Student: The binder covers a mostly helical patch on a putative pterin-4-alpha-carbinolamine dehydratase, where hydrophobic side chains lie among charged ones.

The target is: MTALSQMKCTACLGGEPVLTDGEIADLSKQVQSWSVVEKEKGIKAIQRTFRFKDFVGALAFTNMLGELAESEGHHPAILTEWGKVTVTWWTHKIKGLHKNDFIMAAKTDRLYVQ

The starting binder, an 85-residue minibinder, is: NNEDYDKKIIKLNQRAKKLQVDAYAAAKSGGFKDSKILKRFRKELKDLKKLFKKMRKAPGISKEMKIILKLIEKALKEIEKILPH

Here is the predicted structure of the unmutated complex.
Amino acid sequence: MTALSQMKCTACLGGEPVLTDGEIADLSKQVQSWSVVEKEKGIKAIQRTFRFKDFVGALAFTNMLGELAESEGHHPAILTEWGKVTVTWWTHKIKGLHKNDFIMAAKTDRLYVQ
Amino acid sequence: NNEDYDKKIIKLNQRAKKLQVDAYAAAKSGGFKDSKILKRFRKELKDLKKLFKKMRKAPGISKEMKIILKLIEKALKEIEKILPH
Repeated sequence: MTALSQMKCTACLGGEPVLTDGEIADLSKQVQSWSVVEKEKGIKAIQRTFRFKDFVGALAFTNMLGELAESEGHHPAILTEWGKVTVTWWTHKIKGLHKNDFIMAAKTDRLYVQ
Repeated sequence: NNEDYDKKIIKLNQRAKKLQVDAYAAAKSGGFKDSKILKRFRKELKDLKKLFKKMRKAPGISKEMKIILKLIEKALKEIEKILPH
């Protein structure tokens, strides 16, 4: 089975269905530190908080993630605070979760080194 | 293997960003008038540049890690601009 972190995001065409709960459960096996949350009314997302010793570390992580997101053409919400970064992935075009969100979560995890 | 390189590249970025922030603060505060402080920064910059060159030449570097290497290169160039010569 190919690791999500090694996959490339695909173009998300309008009209694609959101992932089913079964698909989410299966993909979540590779990103077990991420939680399914409701980003807005009826819009599922996945979210993880990353911890750091200071703001410089949090900001360095944020900048790496920003460059990765731009390179893949898929972008998260990033909340950077002193000592922590909260990252939220969802696909706006379909108002919910797409496989790309799990690919990006797996790639996000690879950027985190304590 | 690739996982080992990834961790080294990410840690190198963390060190480079930390040095950049610290160099800016030291320059702003007049800290580089102290020759011991300046020598310490120059040594760390030299060490980071050596590691960067090694990582850039490593085989099998992923697209994602090449992006991070560009961030490291930018940080190192900015540190060179901050340090007095």

How do they meet?

Tutor: Every structure and binding effect here is computed rather than measured. The binder's helix 1 runs across the target's V56, A60, M64, L111 and V113, and binder D6 forms a salt bridge with target R110. Helix 3 lies against the target's M64, E67 and L68. Each mutant is compared with the parent, the best design so far.

Student: Would you tag Q14I/K17L/K63E as predicted better, worse or tied?

Tutor: Far worse, with no reliable binding pose. In the parent, binder Q14 hydrogen-bonds to the target's V113 backbone, K17 rests on target A60, and K63 sits near target K8, a like charge. Isoleucine's side chain cannot make that hydrogen bond, which may matter, but the three changes cannot be separated.

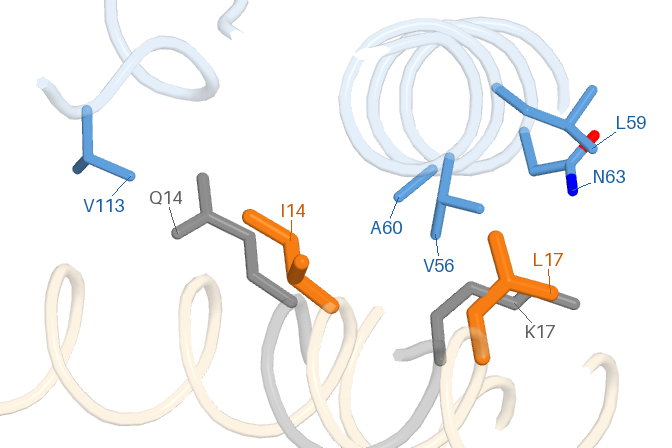
K17L and Q14I near target V56, A60 and V113, with old side chains gray, new ones orange and target residues blue. Each close-up shows one of several predicted models, with close polar atoms joined by dashes; some don't hold up in repeat predictions, and the text doesn't count them.

Student: Is the K7Y mutant expected to hold onto the target as well as the parent?

Tutor: Yes, about as well. Tyrosine leans on target V113 as lysine does, and binder K11 gains a hydrogen bond to the target's Q114 backbone, without a clear benefit. The parent stays.

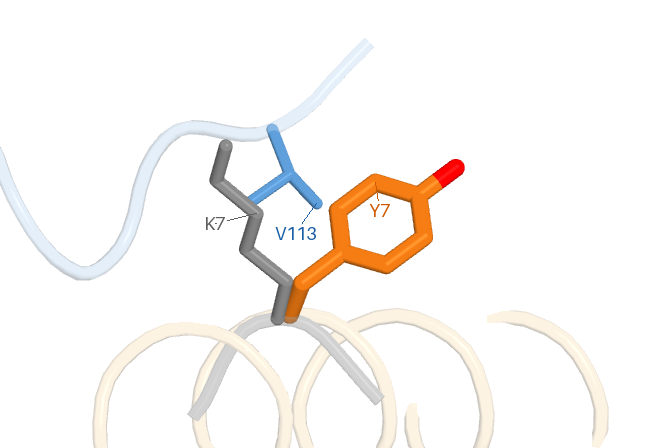
K7Y beside target V113.

Student: Is K7L predicted to bind worse?

Tutor: Yes, worse. Leucine still meets target V113, and binder I68 gains contact with target L111. However, binder I10 loses target M64, and Q14 loses its hydrogen bond to the V113 backbone. Those losses may outweigh the gain.

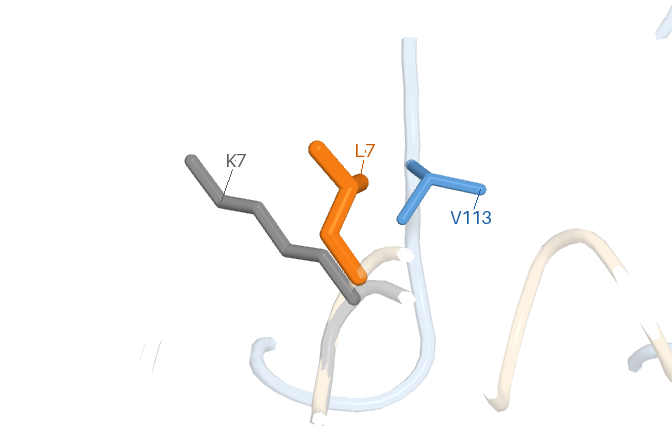
K7L beside target V113.

Student: Is I10M/K63H/E64Q a worse binder than the parent in the predictions?

Tutor: Yes, far worse, and its placement is uncertain. The parent's I10 nestles among target M64, L111 and V113, while its E64 touches target L68 and forms a salt bridge with K107. Flexible methionine may fit less well, and glutamine lacks the charge for the bridge, but neither is separated from the other or from K63H.

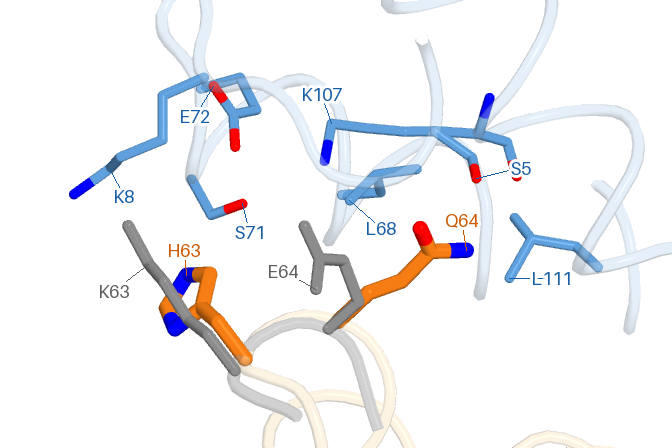
E64Q and K63H near target K8, L68, E72 and K107, with the mutant laid onto the parent's pose.

Student: Weaker or stronger, as modelled: Q14W/E64D/I67Q?

Tutor: Much weaker, with no dependable pose. Bulky tryptophan replaces the glutamine that bonds to the target's V113 backbone, aspartate shortens the reach toward target K107, and a polar group replaces the isoleucine lying against target E67. Any of these could contribute.

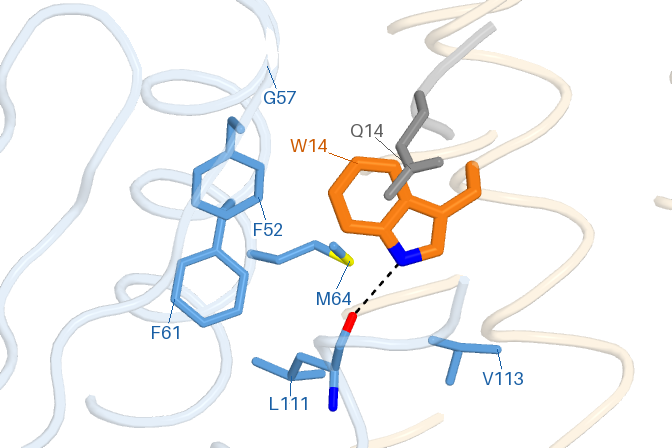
Q14W near target F61, M64, L111 and V113.

Student: Does predicted binding rise after I68E?

Tutor: No, it falls sharply, and no trustworthy pose emerges. The parent's I68, in helix 3, sits against target M64. Glutamate would press a charge onto that greasy side chain, probably giving up bound water with nothing to compensate.

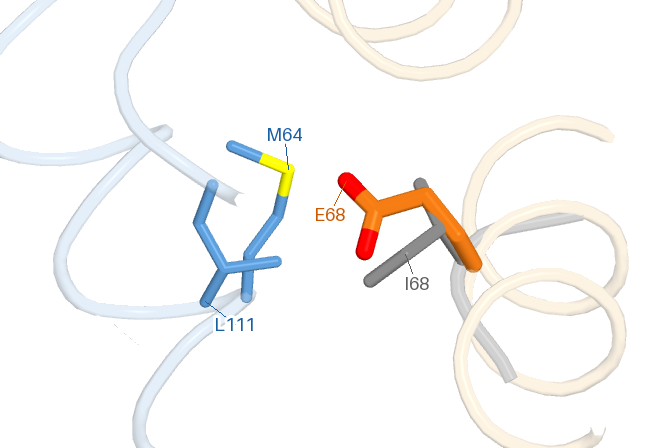
I68E near target M64 and L111, with the mutant laid onto the parent's pose.

Student: Which predicted tag fits L71E: better, worse or tie?

Tutor: Worse by a wide margin, again without a settled pose. Binder L71 covers target M64 and E67. Glutamate likely suits neither, being a poor partner for methionine and carrying the same charge as E67.

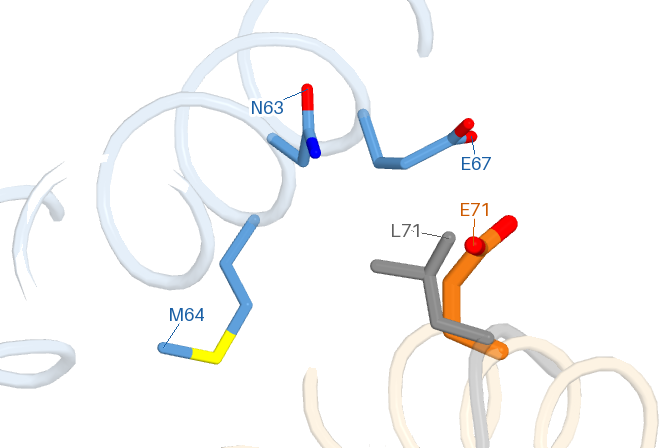
L71E near target N63, M64 and E67.

Student: Does the modelled N13Y mutant still hold on as well?

Tutor: Yes, and far better. Asparagine at this helix 1 position touches only target M64. Tyrosine keeps that contact, extends over target A60 and hydrogen-bonds to target N63. Its broad ring plausibly covers hydrophobic surface that the small amide leaves open. This mutant becomes the parent.

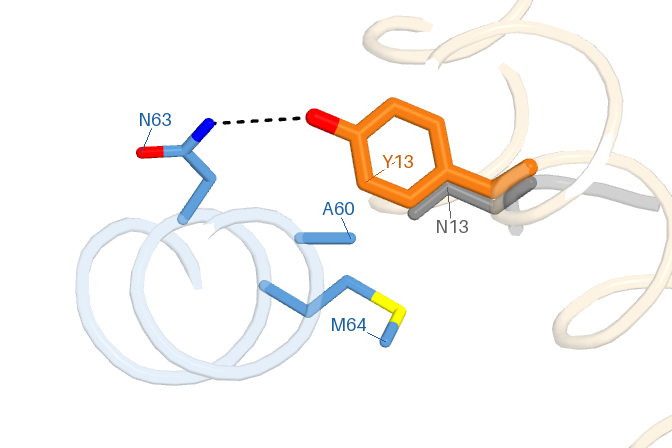
N13Y against target A60, N63 and M64.

Student: Is adding K17A expected to make binding worse?

Tutor: No, better. Lysine lies against target A60, whereas alanine only grazes V56 and A60, and binder Y13 loses its hydrogen bond to target N63. Fewer contacts do not explain a gain, though removing a long, charged chain from beside a nonpolar surface might. The parent now carries N13Y/K17A.

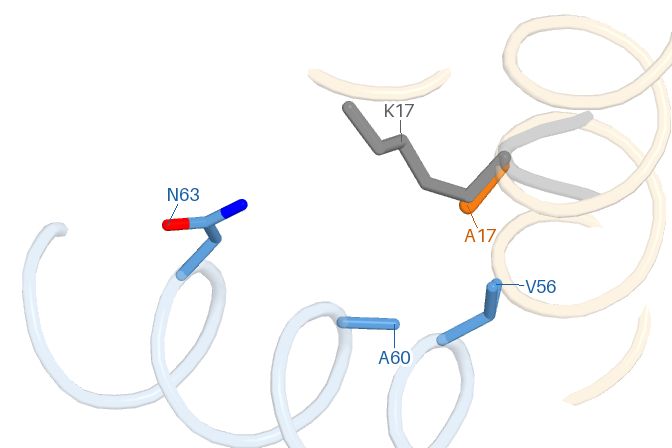
K17A near target V56, A60 and N63.

Student: Is M55Y predicted to bind worse than this parent?

Tutor: No, it is about equivalent. Binder position 55 is in helix 2, and neither methionine nor tyrosine makes lasting contact with the target from there. The parent stays.

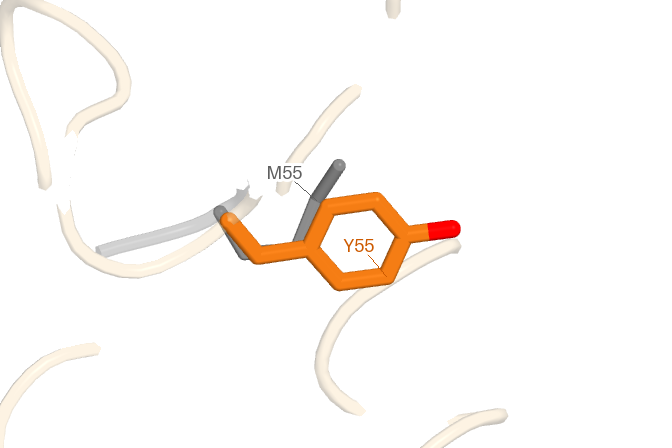
M55Y, with no target residue close enough to be drawn.

Student: Weaker or stronger in the predictions: K11R/M55Y/L71M?

Tutor: Stronger. Binder R11 rests on target V113 as lysine does, and Y55 stays out of contact. M71 keeps leucine's contacts with target M64 and E67 and also reaches N63. Since M55Y alone ties, the gain probably comes from K11R, L71M or both. All three changes pass into the parent.

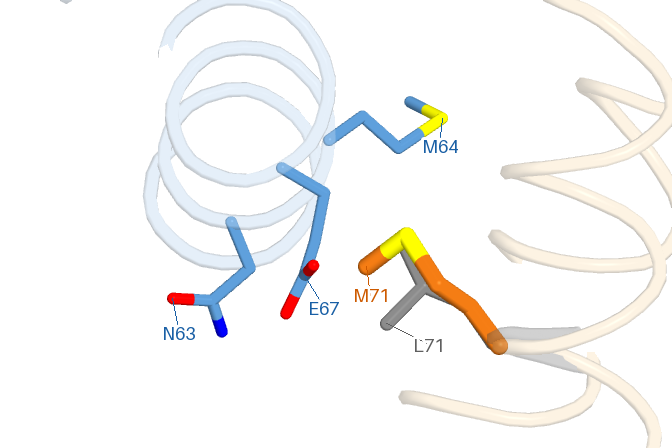
L71M against target N63, M64 and E67.

Student: Does computed binding rise after K7G/R11E/E64Q?

Tutor: No, it falls steeply. Binder G7 only brushes target V113, although E11 still rests there. Q64 keeps target L68 but loses the salt bridges that the parent's E64 makes with target K107 and R110. Binder Q14 also loses its hydrogen bond to the V113 backbone. Glycine can destabilize a helix too, so no single change can take the blame.

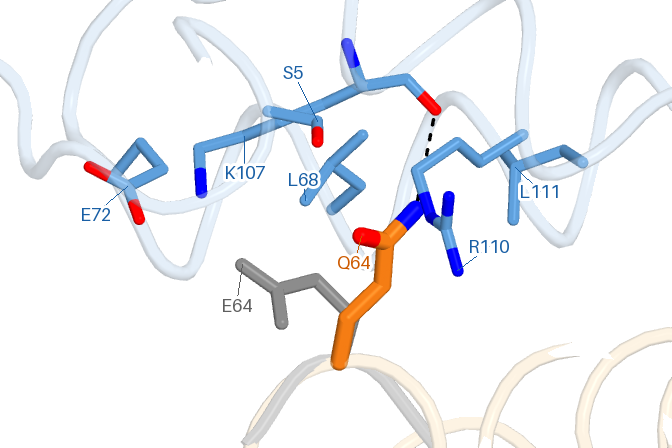
E64Q near target L68, E72, K107 and R110.

Student: Better, worse or tie: what is the prediction for I10F?

Tutor: Far worse, with no convincing pose. Binder I10 fits among target M64, L111 and V113. Phenylalanine is hydrophobic too, so the likely problem is shape: a large, rigid ring may not fit where isoleucine does.

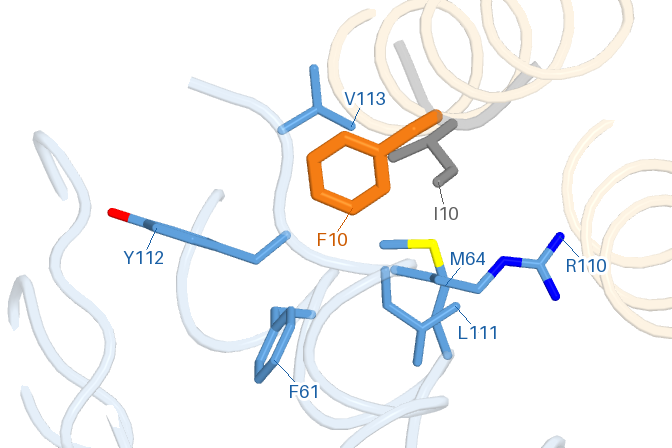
I10F near target F61, M64, L111 and V113.

Student: Should K7I hold on as well as the parent, going by the predictions?

Tutor: Yes, about as well, so the parent stays. Isoleucine takes over lysine's contact with target V113. As tyrosine also ties on an earlier parent, the charge at binder position 7 seems dispensable. Yet leucine fares worse, so hydrophobicity alone does not explain this position.

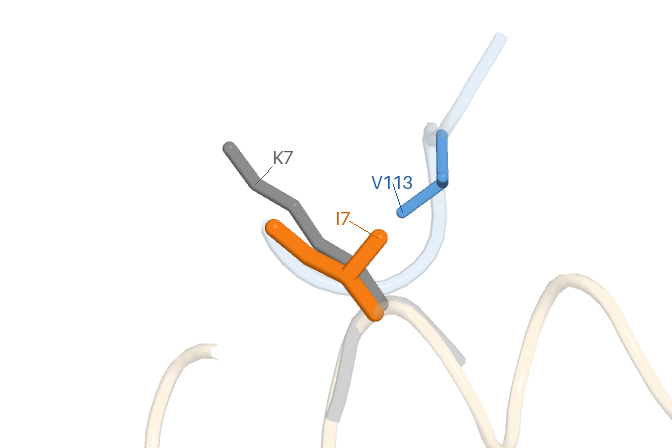
K7I beside target V113.

Student: Is K63Q going to bind worse, as modelled?

Tutor: No, about equally. Glutamine removes the positive charge near target K8 and makes no persistent contact of its own. The repulsion is presumably weak, perhaps because water screens it. The parent keeps K63.

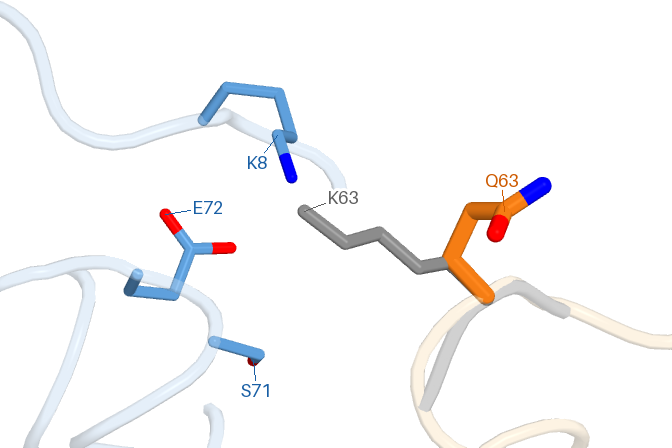
K63Q near target K8, S71 and E72.

Student: Is Y13I/K18L/S62A expected to be a worse binder than the parent?

Tutor: Yes, far worse, and it cannot be placed reliably. The parent's K18 and loop residue S62 only skim target V56 and R110, respectively, while Y13 covers target A60 and M64. Losing the ring is the natural suspect, though this mutant does not isolate it.

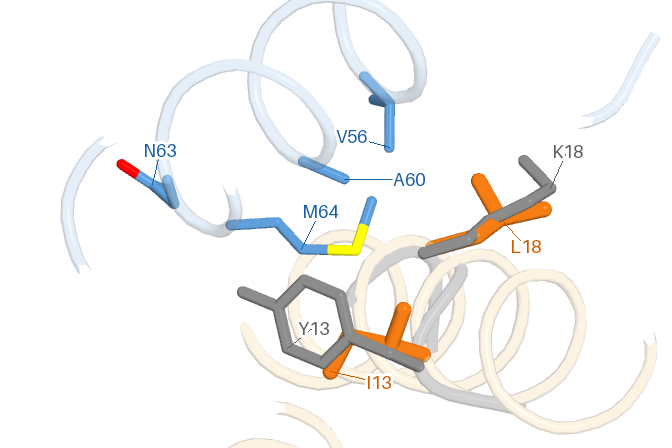
Y13I and K18L near target V56, A60, N63 and M64.

Student: And Y13V alone: predicted weaker or stronger?

Tutor: Much weaker. Valine keeps target M64 but no longer reaches A60, and a new contact between binder I68 and target L111 does not make up for it. Asparagine also misses A60, which suggests that reach matters at position 13 and a small hydrophobic group is not enough.

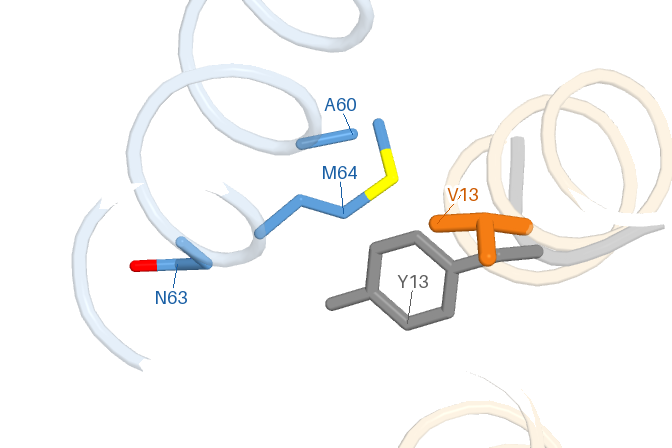
Y13V near target A60, N63 and M64.

Student: Does predicted binding rise with A17R?

Tutor: No, it falls. Arginine lies against target A60, which alanine hardly reaches, so added contact is no guarantee of improvement. Both lysine and arginine trail alanine at binder position 17, suggesting that a long, positive side chain suits this spot poorly.

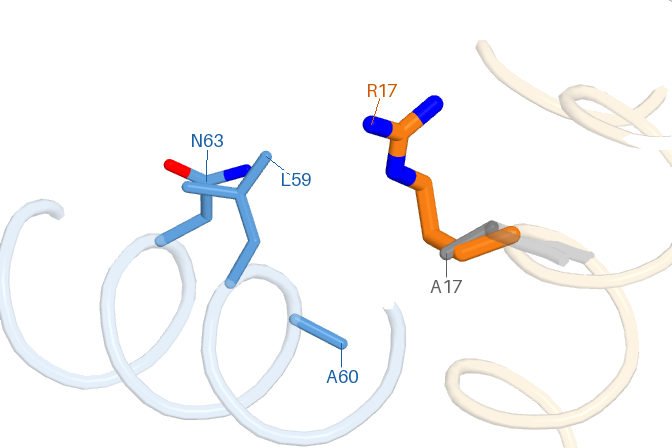
A17R near target L59, A60 and N63.

Student: Which design comes out best overall?

Tutor: The one carrying K11R/N13Y/K17A/M55Y/L71M. It is predicted to bind far better than the starting binder, and its modelled interface is a confident one.

Its sequence is: NNEDYDKKIIRLYQRAAKLQVDAYAAAKSGGFKDSKILKRFRKELKDLKKLFKKYRKAPGISKEMKIILKMIEKALKEIEKILPH

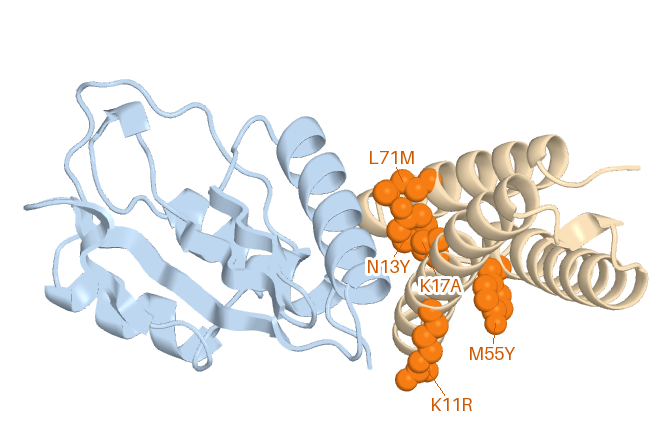
The whole final complex, with the target pale blue, the binder pale orange and side chains that differ from the start as orange spheres.

Student: So what does this target want from a binder?

Tutor: The predictions favor a well-fitted nonpolar cover around target M64. On the binder, that means isoleucine at 10, tyrosine at 13 reaching across to target A60, isoleucine at 68, and leucine or methionine at 71. Beside them, small alanine is preferred at 17.

The best design also keeps binder Q14 bonded to the target's V113 backbone, D6 paired with target R110, and E64 paired with target K107 and R110, though no change tests these in isolation. Binder R11, V21 and I67 add contact with target V113, V56 and E67, respectively. There is some freedom at binder positions 7, 55 and 63.

The predictions argue against glutamate at binder position 68 or 71, phenylalanine at 10, a short side chain at 13, a long positive one at 17, and leucine at 7.